Redesigning an antibody Fv against a RelE/ParE family toxin

The target is a type II toxin-antitoxin system RelE/ParE family toxin from a Chloroflexota bacterium.

Target sequence: MKPLIRFRVEARLDIQEAYDWYEERLQGIGDRFLAAVDQCIDRVAANPSGFPTVYADVRRALLQRFPYSVLYRVEGDFITVLGCFHGRRDPRTSEERR

Starting antibody, with each chain numbered sequentially: VH: QVQLQESGAEVMKPGASVKISCKATGYTLIFSHIEWVKQRPGHGLEWIGEINLKSGRAYYNEKFKGKATFTADTSSNTAYMQLSSLTSEDSAVYYCAREELLDIYWGQGTTLTVSS VL: DIELTQSPATLSVTPGDSVSLSCRASQSVDKYFHWYQQKSHESPRLLIKYANILDSGIPSRFSGSGSGTDFTLSINSVETEDFGMYFCQQVYDIQFTFGGGTKLEIK

The predicted pose of the binder on its target:
Amino acid sequence: MKPLIRFRVEARLDIQEAYDWYEERLQGIGDRFLAAVDQCIDRVAANPSGFPTVYADVRRALLQRFPYSVLYRVEGDFITVLGCFHGRRDPRTSEERR
Amino acid sequence: QVQLQESGAEVMKPGASVKISCKATGYTLIFSHIEWVKQRPGHGLEWIGEINLKSGRAYYNEKFKGKATFTADTSSNTAYMQLSSLTSEDSAVYYCAREELLDIYWGQGTTLTVSS
Amino acid sequence: DIELTQSPATLSVTPGDSVSLSCRASQSVDKYFHWYQQKSHESPRLLIKYANILDSGIPSRFSGSGSGTDFTLSINSVETEDFGMYFCQQVYDIQFTFGGGTKLEIK
């Protein structure tokens, strides 16, 4: 049974900010970014335990072609997306997302 | 830009079944759920449930299990809601809605009238 | 089910008044909470998303506050186009729920 995907508001804000940043540089790149996020979520959903933990029970999956990662936690029947961070942010900053 | 177009108004007899459609255009890939909402005159809004257009997986409000059935045609990005064993209490406006990142889009509503 | 209780049921005001509408959840919904306006024969219009984020195109006289169980929609200096129904919604649980509504009407 495939888990349900939920996004925390903080993760939605992260994605929106990145989308806006790319669109300001060149119209259309934001859509490519969203597609990369979608593909990353598909990979997480297909194998929720297949990505390394970064703190506690939070896992990180890297995007293809963009220097961002998705942070998520498996919560019963749900995968909760906690954030979408550029590069390798300081783990202490990431740990505020639970 | 996401737009939701619902099928037209329906007039039905008690005991019949009806199928309402909701076609999504401008669809982005991250959020594939279509929500269904009922509104009767003088009543508030009731969430019926949701269906994921990519997977076809549906979740129902307990009140509507057995009344509503969701299906999806992924190739046309269209969600369907079938209402069975219609009664006068099913007379309402039915909305589809879709969440995108921070935005929420609503269809125009489908008016269903159940009368003899 | 997470119940949402809106109060008051009806609020009669004169244009220019400032008002607050309340919605209380039966358990915490964090910030997974929206406010809608609905006028007769129209689809709901999103006003405030995730408790305090103003939707695009909504006048700045509207604002939202709260987190957890207690939420407030504020309208600073009500205008004639603001009269109508206001609904709250939680999207924290799998089963979304709406409040019963507050009617904002001219005194």

Every structure and binding effect described here is predicted by computation, not measured.

Suppose the first step swaps in VH Asn52Tyr, at a CDR-H2 position with no steady target contact. Would that be an upgrade for binding?

Result: No, a large predicted downgrade. The variant cannot be placed on the target with confidence. Contacts do not explain this, though a bulky ring may disturb a loop that the small asparagine supports.

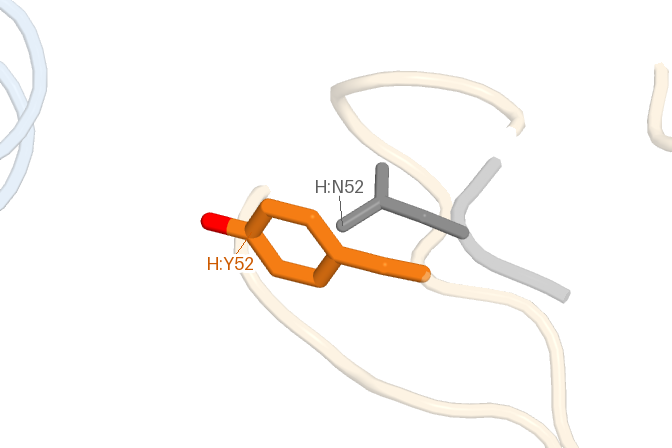
VH Asn52Tyr is laid onto the earlier pose, with no target residue near enough to draw; in close-ups, old side chains are gray, new ones orange and target residues blue. Throughout, dashed lines are the polar contacts of just the one model drawn; a bond that most other predictions lack is treated as absent in the text.

VH Ser55, in the same loop, also lacks a steady contact. Evaluate VH Ser55Tyr: better binder, worse binder, or equivalent?

Result: Equivalent, as modelled. The tyrosine lies against target Lys2, Ile5 and Ala45 and hydrogen bonds to Lys2 and Asp42. Across the interface, VL Tyr92 loses its backbone hydrogen bond to target Arg6, so gains and losses may cancel. The replacement is not kept.

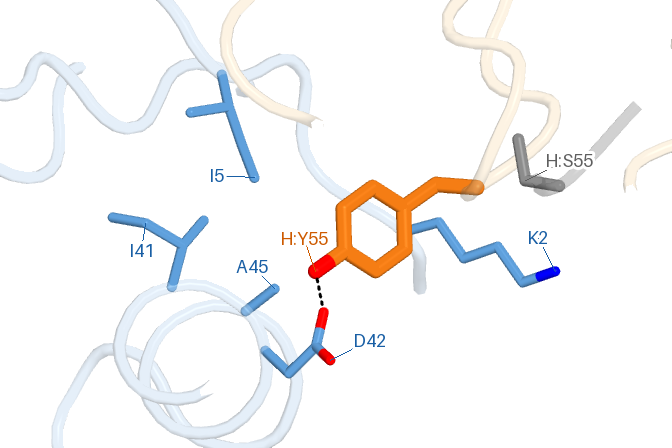
VH Ser55Tyr is shown with target Lys2, Ile5, Ile41, Asp42 and Ala45.

VL Ile53, in CDR-L2, only grazes target Leu13. Is the interaction likely to be reinforced by VL Ile53Glu?

Result: No, it is predicted to be badly undermined, and no reliable pose emerges. A charge may be unwelcome beside the nonpolar leucine, but so light a contact hardly explains so large a loss.

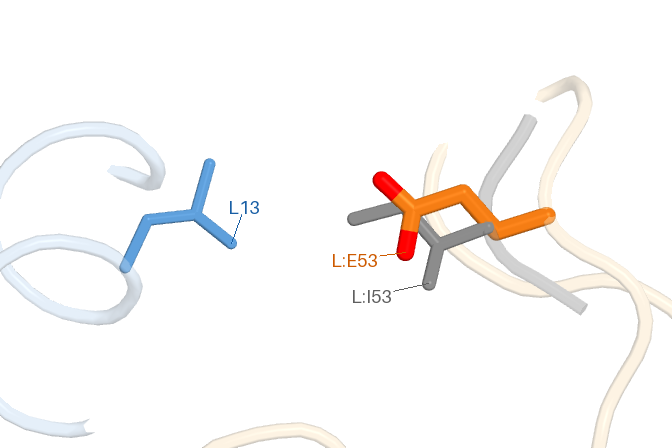
VL Ile53Glu is shown with target Leu13.

VH Leu29, in CDR-H1, rests on target Ala35. Does the VH Leu29Gln variant bind more tightly than the running best?

Result: No, predicted binding is essentially unchanged. Glutamine leans on neighboring target Leu34 instead, which suggests that this position tolerates a polar side chain of similar size. Leucine stays.

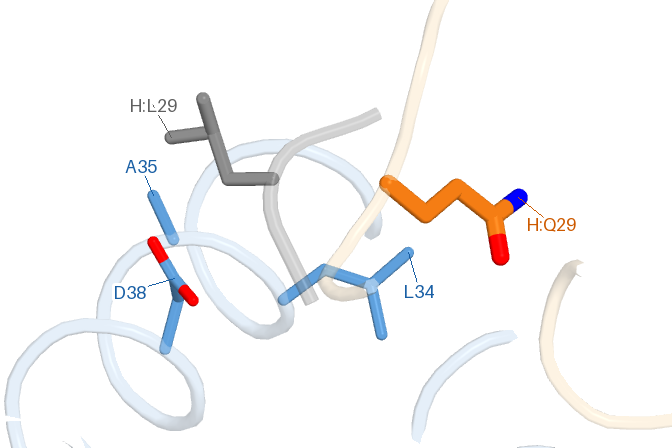
VH Leu29Gln is shown with target Leu34, Ala35 and Asp38.

VH Tyr59, in CDR-H2, sits against Leu4 on a target strand. Would VH Tyr59Phe help or hurt the interaction?

Result: Neither, really, in the prediction. Phenylalanine makes the same contact, so the ring appears to matter more than the hydroxyl. The starting design remains the running best.

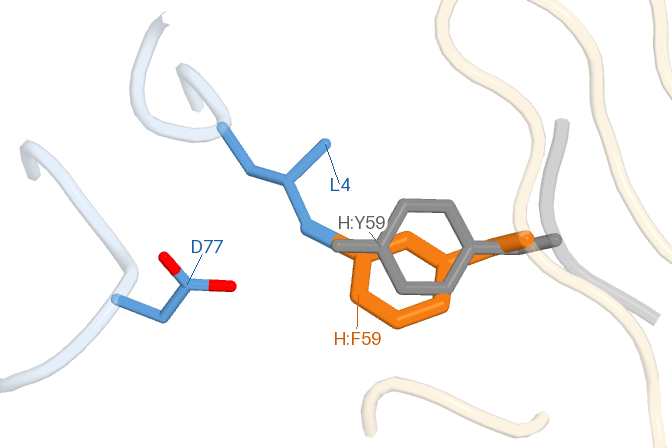
VH Tyr59Phe is shown with target Leu4 and Asp77.

VH Phe31, in CDR-H1, packs against target Phe7 and Arg12, while VH Tyr59 covers target Leu4. VH Phe31Glu + Tyr59Phe: keep or toss, binding-wise?

Result: Toss; predicted binding worsens sharply, with no trustworthy pose. Since Tyr59Phe alone is neutral, Phe31Glu is the probable cause. Glutamate could in principle pair with an arginine, but here it removes a ring and brings a charge up to the nonpolar target Phe7.

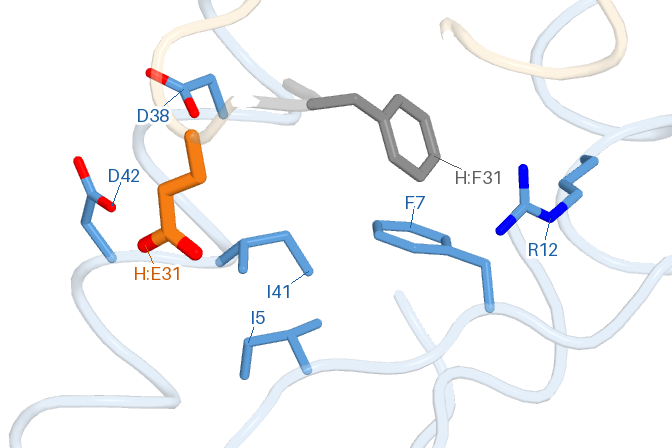
VH Phe31Glu, laid onto the earlier pose, is shown with target Ile5, Phe7, Arg12, Asp38, Ile41 and Asp42.

VH Ile30, in CDR-H1, nestles against Leu34, Val37 and Asp38 on a target helix. Would swapping in VH Ile30Phe be an upgrade?

Result: No, the prediction is more of a wash. The ring touches the same residues, so this largely nonpolar patch seems to accept extra bulk without rewarding it. Isoleucine stays.

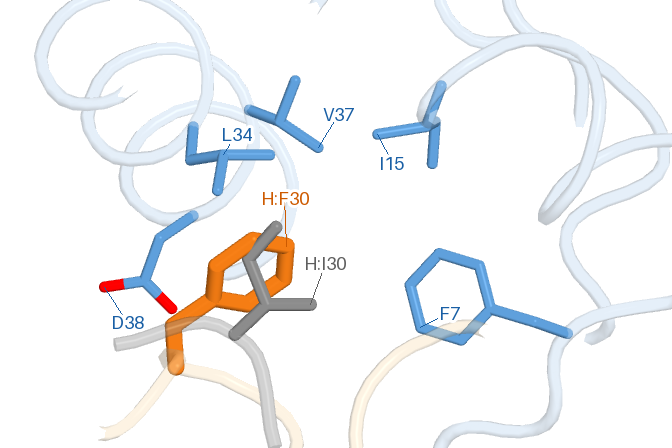
VH Ile30Phe is shown with target Phe7, Ile15, Leu34, Val37 and Asp38.

VH Glu100, in CDR-H3, has no lasting contact with the target. Does VH Glu100Asp make a better, worse or equivalent binder?

Result: A better binder, by prediction, and the new running best. Position 100 gains a backbone hydrogen bond to target Arg12, although VH Arg57 lets go of target Met1, Lys2 and Leu4. The charge is unchanged, so the shorter side chain may work indirectly, by settling the loop against Arg12.

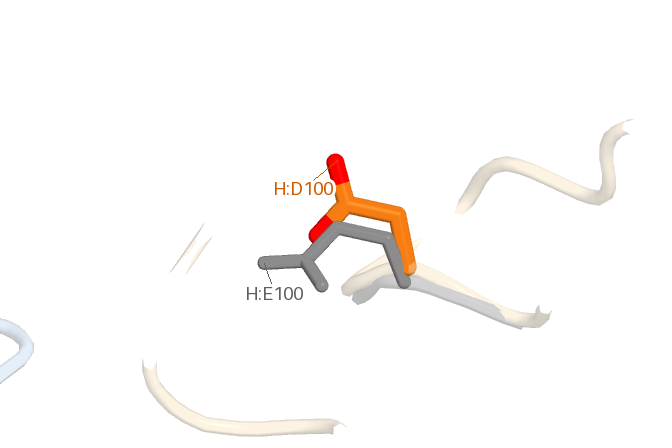
VH Glu100Asp is shown with no target residue close enough to draw.

VL Tyr50, in CDR-L2, lies against target Val9 and Arg12 and hydrogen bonds to the arginine. Is VL Tyr50Asp likely to reinforce the interaction?

Result: Yes, the model has it reinforced, and Asp50 joins VH Asp100 in the running best. The aspartate touches only target Val9, while VH Arg57 regains its hydrogen bond to the target Lys2 backbone. VL Lys49 now sits near the like-charged target Arg12, and an acid may ease that concentration of positive charge. Asp50 shows no salt bridge to the target, however, so the contacts leave the gain largely unexplained.

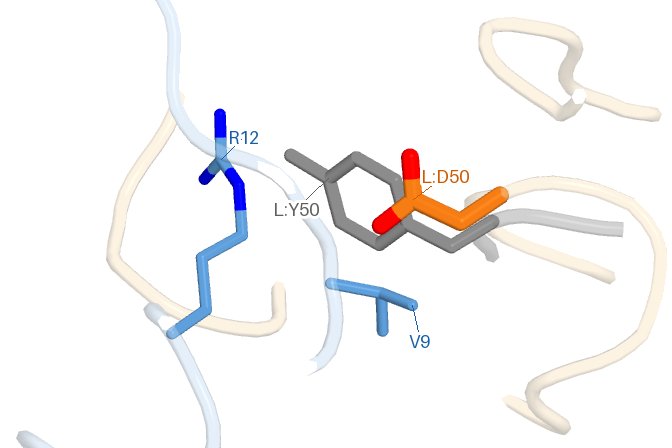
VL Tyr50Asp is shown with target Val9 and Arg12.

VL Tyr32, in CDR-L1, now packs against target Arg6 and hydrogen bonds to target Arg8. Does the VL Tyr32Ile variant bind more tightly than the running best?

Result: No; predicted binding is far weaker, and the model finds no convincing pose. Isoleucine offers neither a flat aromatic face nor a hydroxyl, both of which probably suit these arginines. Tyrosine stays.

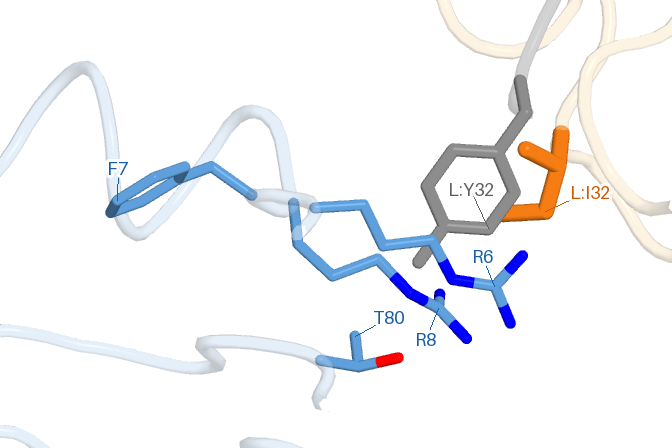
VL Tyr32Ile is shown with target Arg6, Phe7, Arg8 and Thr80.

VH Phe31 still meets target Phe7 and Arg12, and VH Leu102, in CDR-H3, rests on target Leu13 and Gln16. Would VH Phe31Leu + Leu102Thr help or hurt?

Result: Hurt, according to the prediction, so neither is kept. Leu31 holds target Phe7 but loses Arg12, Thr102 only brushes target Gln16, and VH Asp100 loses its hydrogen bond to Arg12. Both smaller side chains plausibly loosen the fit around this helix, and the blame cannot be divided between them.

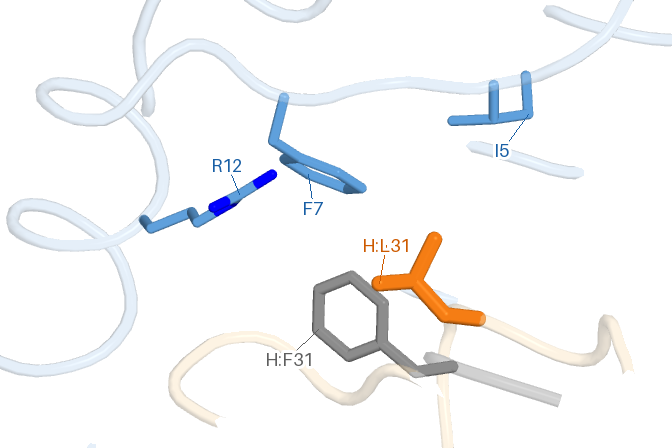
VH Phe31Leu is shown with target Ile5, Phe7 and Arg12.

In CDR-H2, VH Ser55 has no steady partner, while VH Arg57 touches target Met1 and hydrogen bonds to the target Lys2 backbone. VH Ser55Tyr + Arg57Ser: keep or toss?

Result: Keep; predicted binding improves, and both enter the running best. Tyr55 lies against target Lys2, Ile5 and Ala45 and hydrogen bonds to Asp42. Ser57 preserves the bond to the Lys2 backbone and touches target Leu4. The pose shifts, giving VH Glu50 a salt bridge to target Arg6 and costing VL Asp30 its bridge to target Arg8. Ser55Tyr alone was neutral in an earlier design, so the small serine may let the loop seat its tyrosine better. Arg57Ser is not tested alone, so the credit belongs to the pair.

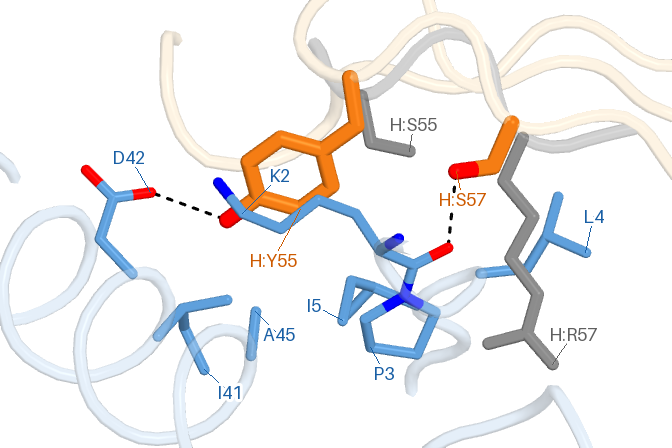
VH Ser55Tyr + Arg57Ser, with the old binder laid onto the new pose, is shown with target Lys2, Pro3, Leu4, Ile5, Ile41, Asp42 and Ala45.

Suppose VH Ser57Glu is swapped in, replacing the serine that touches target Leu4 and bonds to the target Lys2 backbone. Would that be an upgrade?

Result: No, a predicted downgrade, and serine stays. Glutamate keeps the hydrogen bond and leans on Lys2, but the pose moves. VH Glu50 loses target Leu4 and Arg6, and VH Tyr55 loses target Ile5. With arginine and glutamate both found in less favored designs, small size seems to matter more here than the sign of the charge.

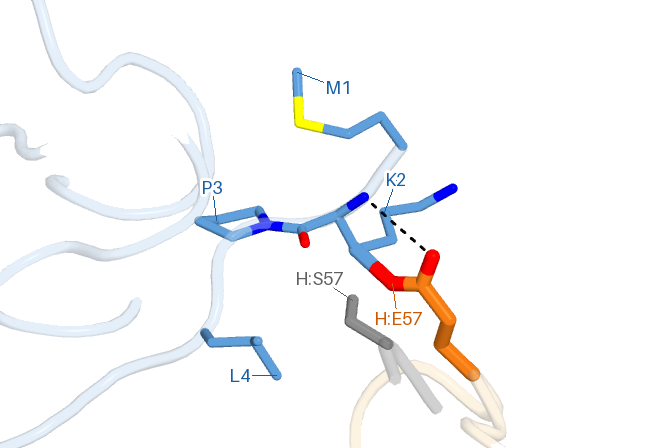
VH Ser57Glu is shown with target Met1, Lys2, Pro3 and Leu4.

VH Ile30 now contacts target Ile15, Val37 and Asp38, and VH Phe31 contacts target Phe7 and Arg12. Evaluate VH Ile30Ser + Phe31Leu: better, worse or equivalent?

Result: A much worse binder in the model, so both are dropped. Ser30 hydrogen bonds to target Asp38, and Leu31 reaches target Ile5, Phe7, Asp38 and Ile41. In this shifted pose, VH Glu50 loses its bridge to target Arg6. The new contacts apparently cannot make up for the original nonpolar fit, though neither replacement is isolated.

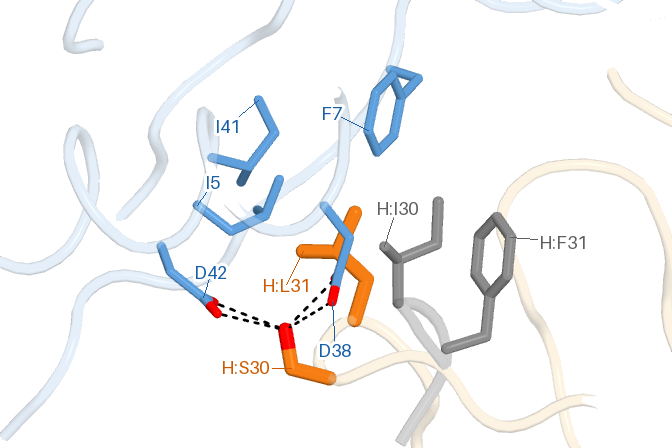
VH Ile30Ser + Phe31Leu, with the old binder laid onto the new pose, is shown with target Ile5, Phe7, Asp38, Ile41 and Asp42.

VH Ile30 has those same partners, and VL Asp50 touches target Val9. Is the interaction likely to be reinforced by VH Ile30Ser + VL Asp50Tyr?

Result: No, it is expected to be severely undermined, and the running best stands. Ser30 again bonds to target Asp38, while Tyr50 lands on target Leu13. The pose shifts, parting VH Phe31 from target Arg12 and VH Glu50 from target Arg6. Ile30Ser appears in both of these heavy losses, hinting that a large nonpolar residue at this position holds the binder in register.

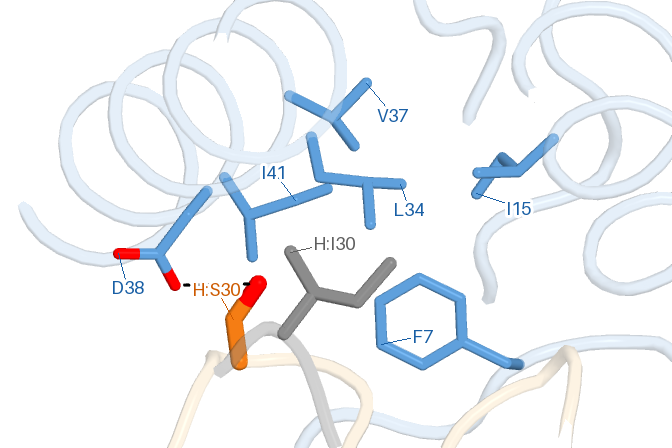
VH Ile30Ser is shown with target Phe7, Ile15, Leu34, Val37, Asp38 and Ile41.

Now take VL Asp50Tyr alone, again replacing the aspartate beside target Val9. Does this variant bind more tightly than the running best?

Result: No; predicted binding is weaker. Tyrosine recovers its packing and hydrogen bond with target Arg12, yet VH Glu99 no longer packs against that arginine and VH Tyr55 loses target Ile5. Aspartate is thus favored in both directions, perhaps because the ring competes with CDR-H3 for room. The loss is milder than in the previous step, which suggests that VH Ile30Ser adds harm of its own.

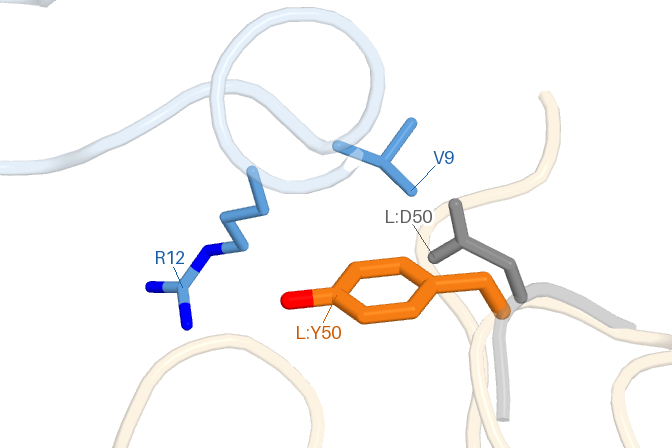
VL Asp50Tyr, with the old binder laid onto the new pose, is shown with target Val9 and Arg12.

The best design overall carries VH Ser55Tyr + Arg57Ser + Glu100Asp and VL Tyr50Asp. Its interface is modelled with confidence, and its predicted binding is far better than that of the start.

Final sequence: VH: QVQLQESGAEVMKPGASVKISCKATGYTLIFSHIEWVKQRPGHGLEWIGEINLKYGSAYYNEKFKGKATFTADTSSNTAYMQLSSLTSEDSAVYYCAREDLLDIYWGQGTTLTVSS VL: DIELTQSPATLSVTPGDSVSLSCRASQSVDKYFHWYQQKSHESPRLLIKDANILDSGIPSRFSGSGSGTDFTLSINSVETEDFGMYFCQQVYDIQFTFGGGTKLEIK

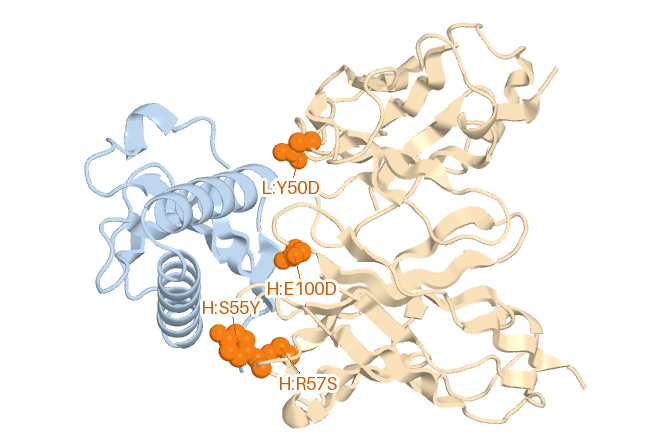
The final complex has the target in pale blue, the binder in pale orange and the side chains that differ from the start as orange spheres.

What does this target want from a binder? Around target Arg12, the predictions favor acids and packing together: a salt bridge from VH Glu99, a backbone hydrogen bond from VH Asp100, and aspartate at nearby VL position 50. VH Leu101 and Leu102 cover the same helix at Ile15 and Gln16. The predictions also favor an aromatic VH Phe31 against target Phe7 and Arg12, a sizeable nonpolar residue at VH position 30 against target Val37, and VL Tyr32 beside target Arg8.

Near the target's N-terminus, the favored arrangement is VH Tyr55 with a small Ser57, alongside a ring at VH position 59 over target Leu4. The modelled salt bridges there run from VH Glu50 to target Arg6 and from VH Lys54 to target Asp38 and Asp42.

The predictions disfavor tyrosine at VH position 52 or VL position 50, glutamate at VH positions 31 and 57 or VL position 53, isoleucine at VL position 32, and combinations that shrink VH Ile30 or Phe31. They also caution against judging a replacement by its own new contacts, since these can come at the expense of the fit elsewhere.